Side-chain chemistry of a minibinder against ribosomal RNA methyltransferase H

A binder that covers exposed hydrocarbon on a protein must also accommodate the polar and charged groups beside it, which lose access to water as the surfaces meet. Ribosomal RNA large subunit methyltransferase H from Bacteroidota poses this problem at a site where helices and loops bring both kinds of group together. All structures and binding outcomes described here come from computation, and none has been measured.

The target sequence is: MKIHVLMAGKHDSVCTENSVKEYEKRIKHYIPFCLDIIPASKEQNILQYKEKEGIRMLSKLNKSDFLILLDERGDEYTSVQMAGYIQKLQNQNKANIFFVIGGAHGFSEEVYQRADARISLSKLTFPHQLARVIFMEQLYRVFTILKGEKYHH

The starting design, an 81-residue minibinder, is: GGLSPEERRRRRLIKDVILYAKNVEGMQRYIDQGEKKIADMEARGINKERIEDLKALLKLVRKVKKKYREAYKEALRQLSQ

Computed backbone of the complex, before any changes:
């Protein structure tokens, strides 16, 4: 199984970028992993912006790939619950799992229709780019749980 | 015509100061809301696993807030040169 993380738009700062890279390095010790930044659309209309961004996101996937959106309206998962979910996908022989963190305007309708699942890190509101750092740490924690390590507390 | 290298540097530093300050404030609000949610769940005797997960998440947010606060202080120092 390979894990893919897609992030819409550049990191807002070196601080965000360095934090994300630190966790990416740690995750790669556990599982085949890649992270991609989806470039910003040039569209000024919000709906067209989301549509073009969505086309770019979906172009990274094959029809058989499993797509999970990070969405505040999604199911709220603890780290233990997320670890169980990922293990379930492994048992189902899912070759590629894609996690997508959307841009400032959210996801297009096409992205929502393609998605296989939606998860939430928290129902509490926090800065959008903080979601990147928090998600990468939570994903790292998931793999420490799956390997039976005691880091996760 | 256009901005000098020093003017570009100062504009970037000002943008960074504003960004880091907003992120620190947003993370503090998140922490405050999370602490209230933990207190409420503890008072109701709700799922201990969710409480521990949220405590671990708040610990991470405090760590990230510290990094952004240090970046904020450094950007301010460079502007005050």
């Amino acid at each position: 199984m390979k894990i893919h993380v897609l992030m819409a738009g550049k990191h807002d700062s070196v601080c965000t970028e360095n934090s994300v890279k630190e966790y990416e390095k740690r995750i790669k010790h556990y599982i085949p992993f890649c992270l991609d930044i989806i470039p910003a659309s040039k569209e000024q209309n919000i709906l067209q912006y989301k549509e073009k961004e969505g086309i770019r996101m979906l172009s990274k996937l094959n029809k058989s790939d499993f797509l999970i959106l990070l969405d505040e309206r999604g199911d709220e998962y603890t780290s233990v619950q997320m670890a169980g979910y990922i293990q379930k996908l492994q048992n189902q022989n899912k070759a590629n799992i894609f996690f997508v963190i959307g841009g400032a305007h959210g996801f297009s309708e096409e992205v929502y229709q393609r998605a296989d699942a939606r998860i939430s890190l928290s129902k509490l509101t926090f800065p959008h780019q903080l979601a990147r750092v928090i998600f990468m740490e939570q994903l790292y924690r998931v793999f420490t749980i799956l390997k039976g390590e005691k880091y996760h507390h | 015509g256009g901005l000098s290298p020093e003017e570009r540097r100062r504009r970037r530093l000002i943008k960074d100061v504003i960004l880091y300050a907003k992120n620190v404030e947003g993370m503090q609000r998140y922490i405050d809301q999370g602490e209230k949610k933990i207190a409420d769940m503890e008072a109701r005797g709700i799922n201990k696993e969710r409480i521990e997960d949220l405590k671990a998440l708040l610990k991470l947010v405090r760590k990230v807030k510290k990094k952004y606060r240090e970046a904020y202080k450094e950007a301010l120092r460079q502007l005050s040169q």

The binder engages through two helices. On the first, Met27 and Tyr30 meet target Leu130 and the loop from Ser122 to Phe126. On the second, Leu57, Leu60 and Val64 cover target Leu130 and Ile134, while Arg50 pairs with target Glu76 and Asp53 hydrogen-bonds to target Ser79. Each mutant is compared with the parent sequence, meaning the best design at that point.

As a variant of the starting design, V24I is a stronger predicted binder. Neither side chain at this first-helix position holds a target contact, but binder Val61 now touches target Leu130 and binder Tyr68 hydrogen-bonds to target Ser13. The extra carbon may act indirectly, by adjusting how the helices sit. This mutant becomes the parent sequence.

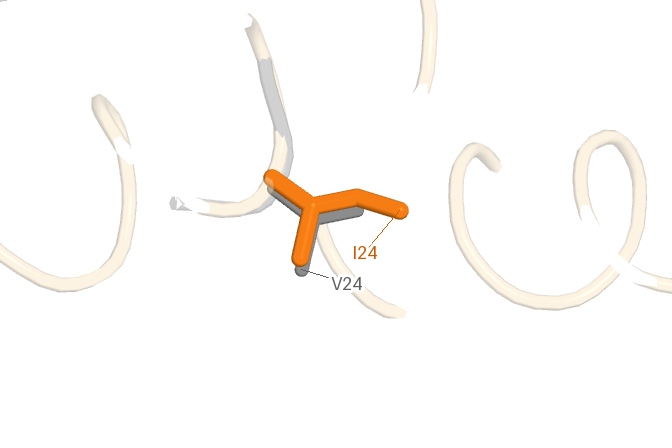
V24I, with no target residue near enough to draw; close-ups show old side chains in gray, new ones in orange and target residues in blue. In every panel, a dashed line is a polar contact in that particular model; the description keeps to bonds found in a majority of the models.

The G1S mutant is predicted to associate about as readily as the parent sequence, which stays in place. Neither residue at this terminal loop position engages the target.

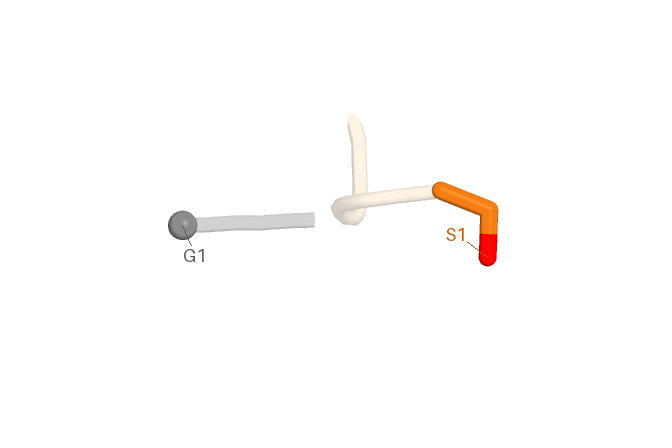
G1S, with the old binder laid onto the new pose and no target residue in range.

With N23G, L54M and V61M, the binder is expected to grip worse, and the mutations are dropped. Met54 settles against target Leu124, and Met61 reaches beyond target Leu130 to Phe126 and Ile134, so the added contacts do not explain the loss. Gly23 gives up a faint contact with target Asp12 and may also loosen the first helix.

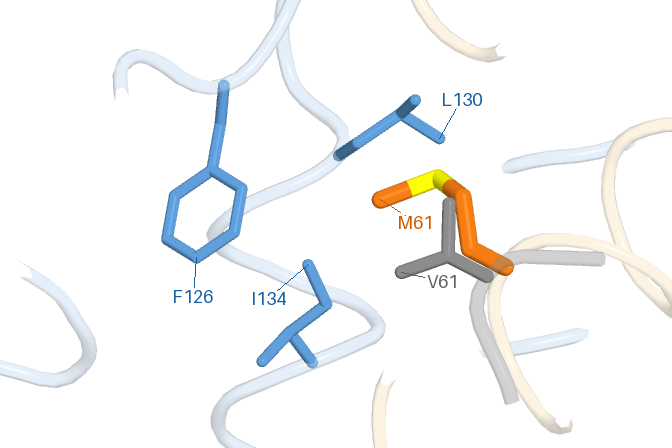
V61M beside target Phe126, Leu130 and Ile134.

L19K, D53E and K59E together are a probable impairment of modelled binding and are not kept. Lys19 still lies against target Asp12, but Glu53 loses the hydrogen bonds to target Ser79 and Glu59 leaves target His153. The salt bridge from binder Lys67 to target Glu22 also disappears, so several losses could contribute.

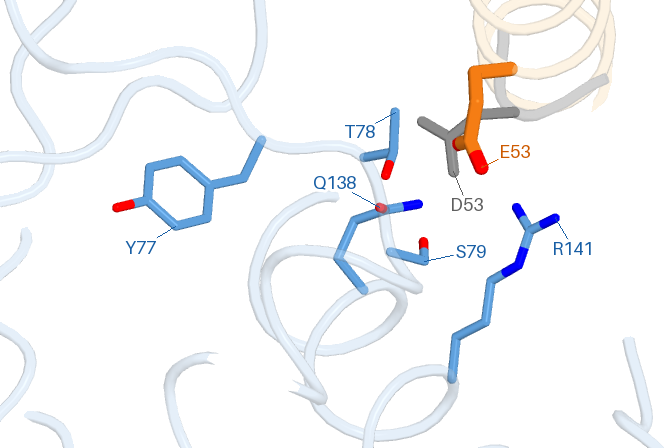
D53E with target Tyr77, Thr78, Ser79, Gln138 and Arg141.

The sequence containing Y30H, K37R and E49D is computed to bind far more loosely and is set aside. His30 keeps target Leu124 and Phe126 but exchanges Ser122 for a hydrogen bond to the Thr125 backbone. The shorter Asp49 loses target Val80. Arg37 gains a salt bridge to target Glu76, which apparently cannot compensate.

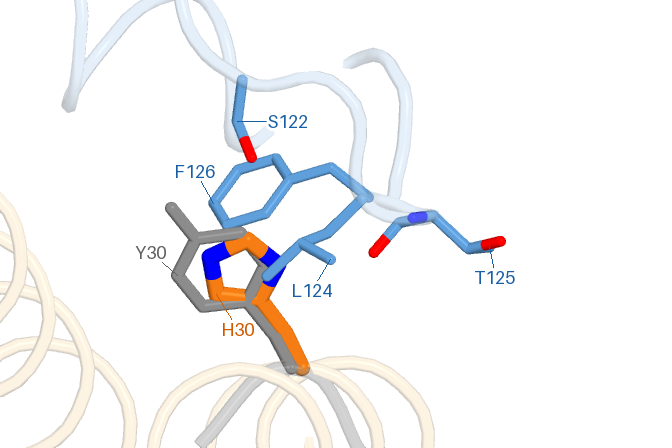
Y30H with target Ser122, Leu124, Thr125 and Phe126.

The mutant carrying Y30K, E49K and D53Q is a far weaker predicted binder and is discarded. It has no reliable placement, so its contacts cannot be read. It replaces the ring that lay on target Leu124 and Phe126 and removes acids near target Arg141, and either change could be costly.

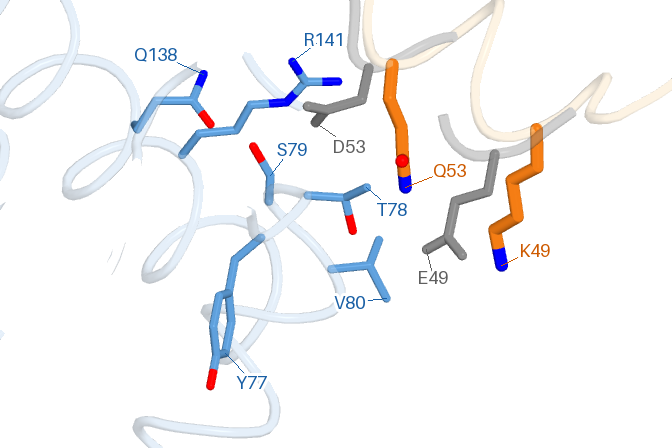
D53Q and E49K laid onto the earlier pose, near target Thr78, Ser79, Val80 and Arg141.

With R50G, L54E and V61A, association is predicted to be much less favorable, and the parent sequence stands. The binder adopts another pose, in which none of these second-helix residues holds the target. Gly50 cannot pair with target Glu76, Ala61 loses target Leu130, and Glu54 introduces charge where leucine skirted target Leu124.

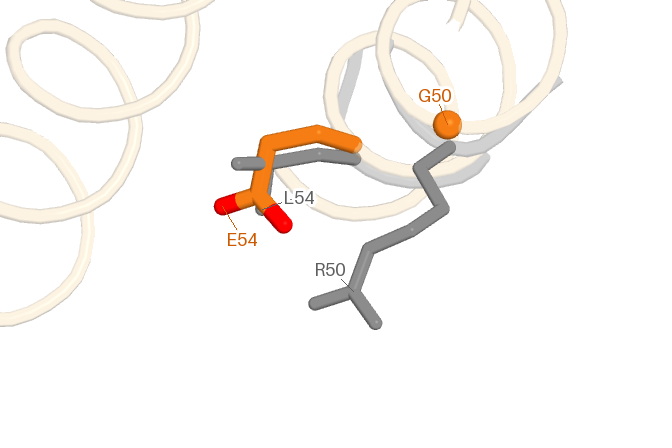
R50G and L54E, with the old binder laid onto the new pose and no target residue in range.

With N23S, M27W and K37E, the modelled grip is far worse, so these too are dropped. In a different pose, Ser23 hydrogen-bonds to target Glu137 and Glu37 touches target Val14. Trp27 covers target Leu130, Val133 and Ile134, whereas methionine met Pro127 and Leu130. The rigid indole may not fit the original arrangement, although its effect is not isolated.

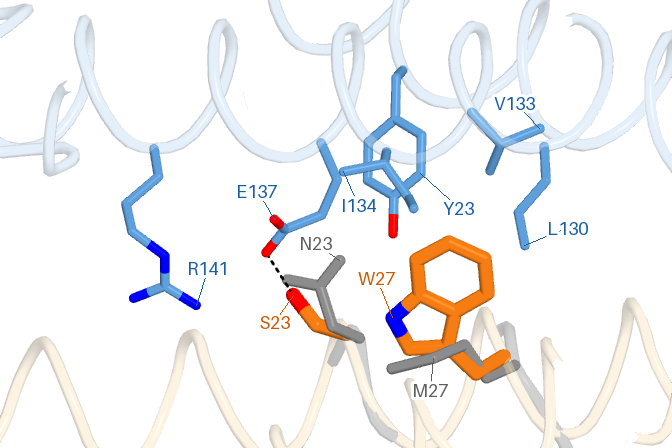
M27W and N23S near target Leu130, Val133, Ile134 and Glu137, with the old binder laid onto the new pose.

Y30N, D53R and L54I are predicted to impair binding severely and are not retained. No trustworthy pose emerges. In the earlier arrangement, Asn30 would offer little cover for target Leu124 and Phe126, and Arg53 would put positive charge near target Arg141.

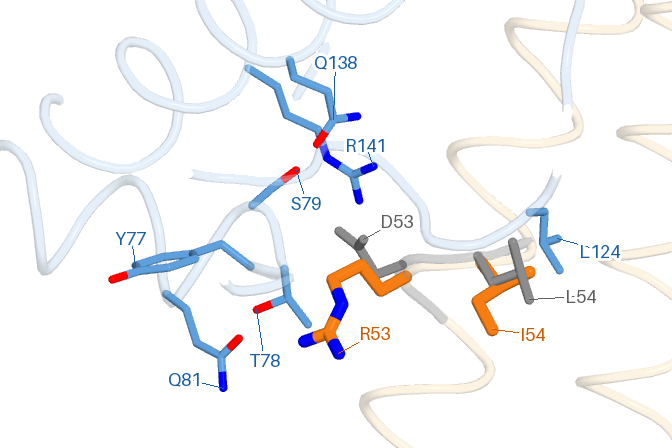
D53R and L54I laid onto the earlier pose, near target Thr78, Ser79, Leu124 and Arg141.

The sequence containing Y30R, D53S and K67L binds with about the same computed tightness, leaving the parent sequence unchanged. In a shifted pose, Arg30 lies along target Leu124 and Phe126 and hydrogen-bonds to the Thr125 backbone. Ser53 only grazes target Thr78, and Leu67 forfeits the salt bridge to target Glu22. New contacts from binder Tyr20 to target Cys15 and binder Leu57 to target Ser122 may offset the losses. Neither a ring at 30 nor an acid at 53 appears indispensable.

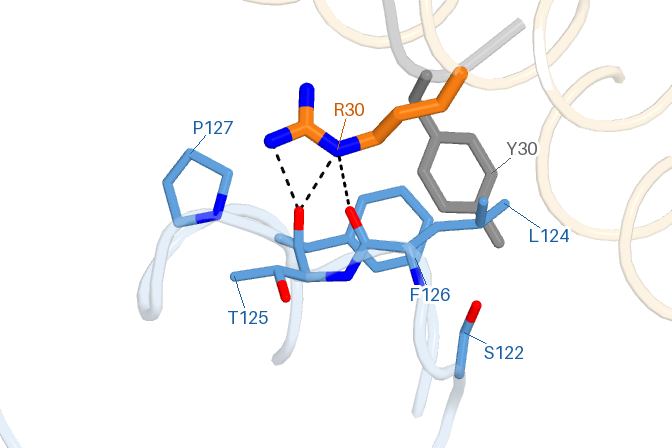
Y30R with target Ser122, Leu124, Thr125, Phe126 and Pro127.

The mutant with K15R, G34L and R69E is a stronger predicted binder. Positions 15 and 69 stay clear of the target, while Leu34 rests on target Leu124, which glycine scarcely reached. Binder Tyr30 also gains target Leu130, and binder Leu60 gains target Val133. Leucine plausibly buries more hydrocarbon and steadies the first helix, though it was not tested alone. All three mutations enter the parent sequence.

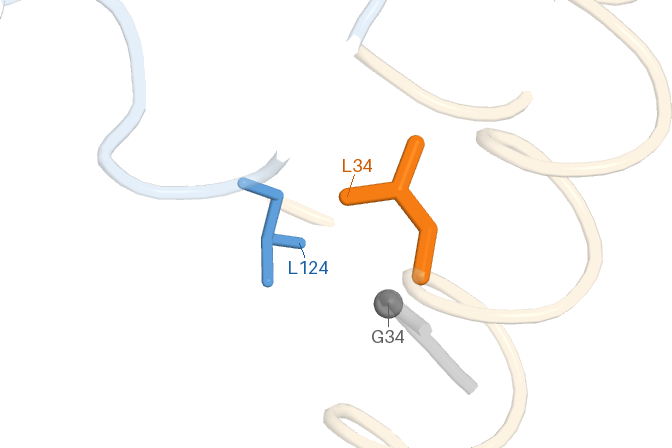
G34L beside target Leu124.

The L19F, Q33R and D53E mutant is expected to associate far less readily and is rejected. Phe19 adds target Ser13 to its contact with Asp12, but Arg33 leaves target Leu124 while keeping the hydrogen bond to the Thr125 backbone. Glu53 still bonds to target Ser79, yet lacks the salt bridge that Asp53 now makes with target Arg141. The longer acid may fit this polar cluster less well.

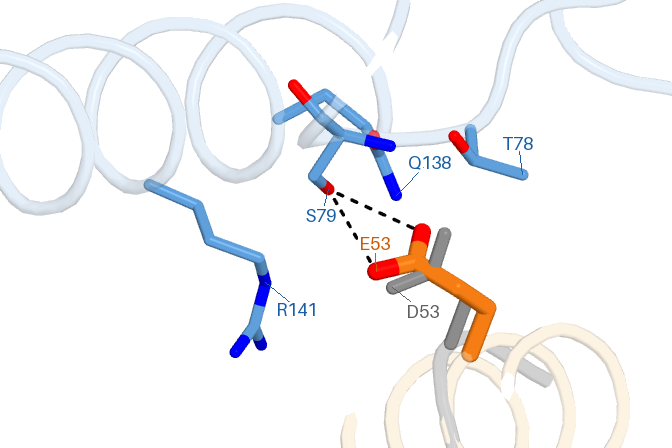
D53E with target Thr78, Ser79, Gln138 and Arg141.

With N23S, D53E and L60Y, the predicted grip is again far worse, and the parent sequence remains. Ser23 only brushes target Pro127, and Glu53 once more misses target Arg141. Tyr60 retains target Tyr23, Val133 and Glu137 but loses Ile134, suggesting that a flat ring fits here less well than branched leucine.

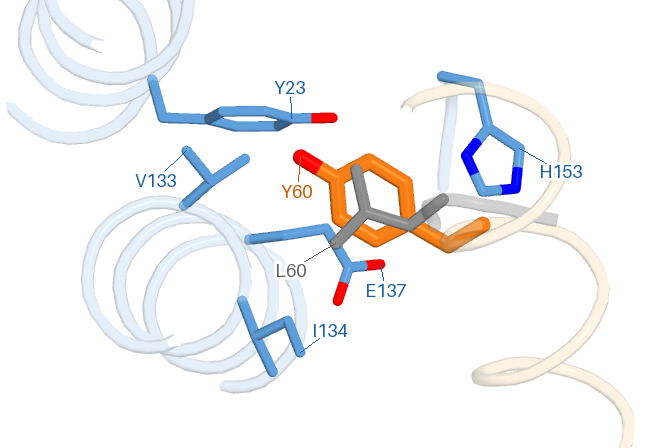
L60Y with target Tyr23, Val133, Ile134, Glu137 and His153.

Y30F, N47D and A56L are a probable improvement in modelled binding. Phe30 gives up the hydrogen bond to target Ser122 but keeps the surrounding contacts and adds Ile134, as might suit a ring without a hydroxyl in nonpolar surroundings. Leu56 leans on target Arg141, which alanine hardly reached, and the loop residue Asp47 makes no lasting contact. The mutations are carried forward together and share the credit.

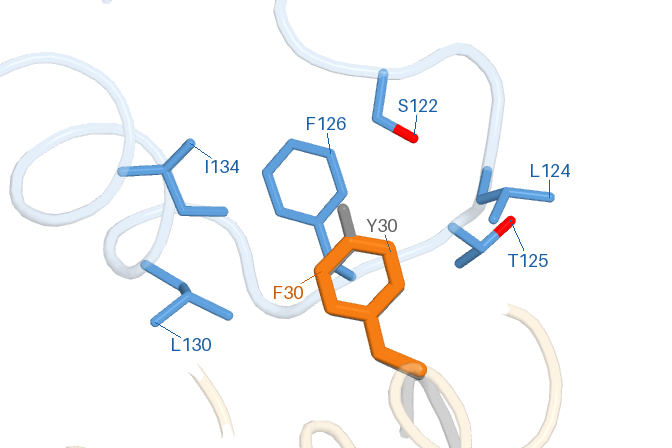
Y30F with target Ser122, Leu124, Thr125, Phe126, Leu130 and Ile134.

The sequence containing K67H binds with essentially unchanged predicted tightness and is not adopted. Lysine and histidine both merely skim target Cys15 and Ser19, so little seems to be at stake.

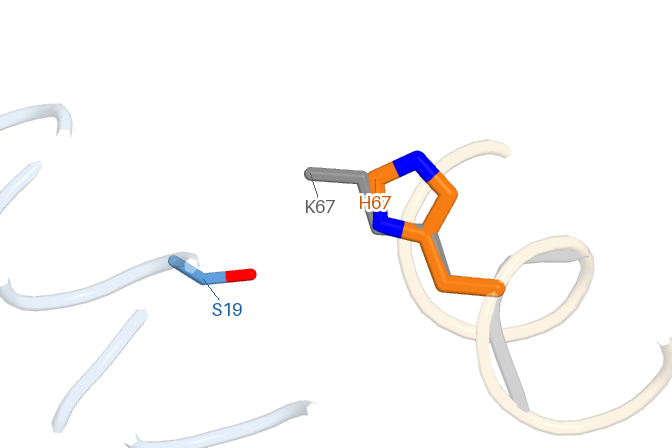
K67H beside target Ser19.

The F30L, E49Q and L60Q mutant is a much weaker predicted binder and is dropped. Leu30 keeps only target Leu124 and Phe126, and Gln49 loses target Val80. Gln60 hydrogen-bonds to target Gln138 but abandons Tyr23, Val133 and Ile134. The new bond seems a poor exchange for so much nonpolar cover.

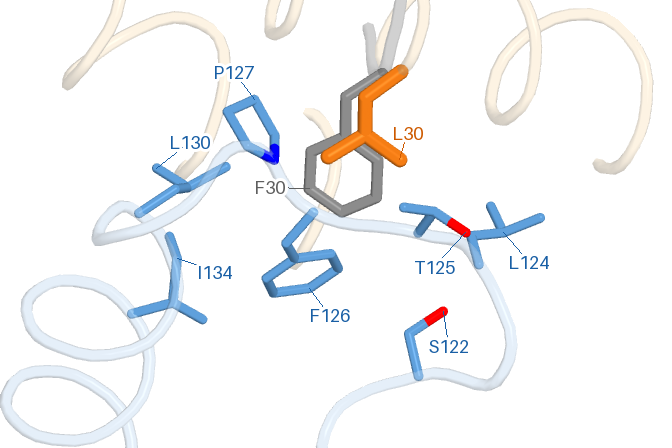
F30L with target Ser122, Leu124, Phe126, Leu130 and Ile134 among its neighbors.

With F30N, L60Q and Y68H, computed association is far less favorable, and the parent sequence is kept. The pose shifts and none of the new residues holds the target. Besides the central nonpolar contacts, the binder loses the hydrogen bonds from Tyr68 to target Asp12, Ser13 and Thr16.

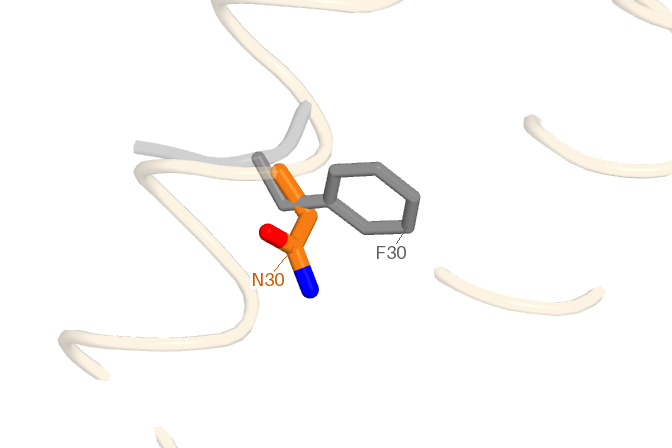
F30N, with the old binder laid onto the new pose and no target residue in range.

With L34F, the binder is predicted to grip far worse, so leucine stays. Phe34 touches target Ser122 as well as Leu124, but binder Phe30 loses target Leu124 and Leu130, and binder Met27 loses target Pro127. This mutation alone accounts for the decline, probably because the larger ring displaces its neighbors on the first helix.

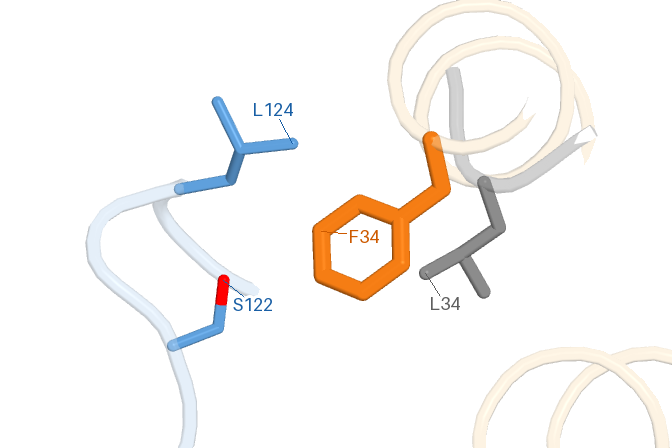
L34F with target Ser122 and Leu124.

L19M, K37R and L56V are a probable wash in predicted binding and are not carried forward. Met19 stays on target Asp12, Arg37 remains marginal to target Leu124, and Val56 still meets target Arg141. Binder Lys63 no longer approaches the like charge of target Arg26, with no evident net benefit.

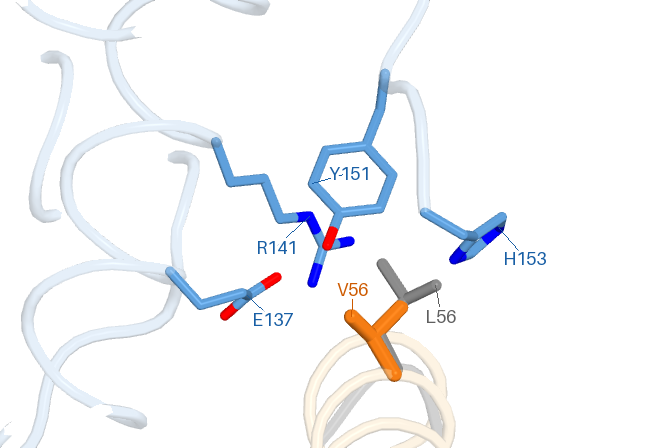
L56V with target Glu137, Arg141, Tyr151 and His153.

The best design therefore combines V24I, K15R, G34L, R69E, Y30F, N47D and A56L. It is predicted to bind far better than the starting design, with a confidently modelled interface.

Its sequence is: GGLSPEERRRRRLIRDVILYAKNIEGMQRFIDQLEKKIADMEARGIDKERIEDLKLLLKLVRKVKKKYEEAYKEALRQLSQ

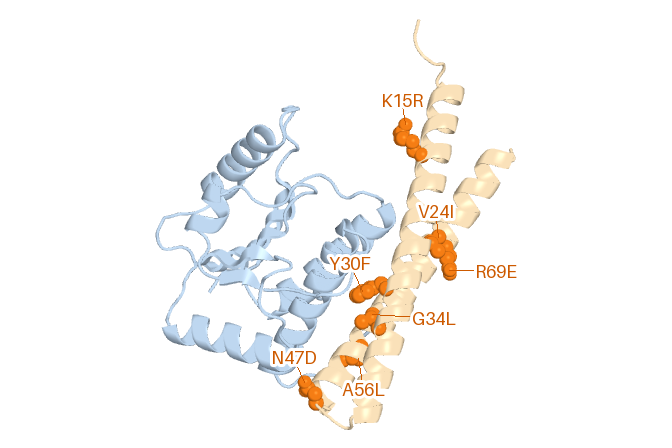
The final complex, with the target in pale blue, the binder in pale orange and side chains that differ from the start as orange spheres.

The predictions favor close nonpolar cover of target Leu124, Phe126, Leu130, Val133 and Ile134. Binder Phe30 and Leu60 carry the broadest contacts, supported by Met27, Leu34, Leu57, Val61 and Val64. Position 30 appears to suit a large side chain that can lie along the target loop, with phenylalanine in the best design and arginine tolerated in a shifted pose. Position 34 favors leucine over phenylalanine, and isoleucine at 24 helps without touching the target.

Around this center, the favored design places Asp53 against target Ser79 and Arg141, Arg50 against target Glu76, and a modest aliphatic residue at 56 against target Arg141. Binder Gln33 bonds to the backbone of target Thr125, and binder Tyr68 to target Asp12, Ser13 and Thr16. Binder positions 1 and 67 appear tolerant. The predictions argue most directly against excess bulk at 34. They also discourage histidine, lysine, asparagine or leucine at 30, glutamate, glutamine or arginine at 53, and tyrosine or glutamine at 60, although each of these was tested only alongside other mutations.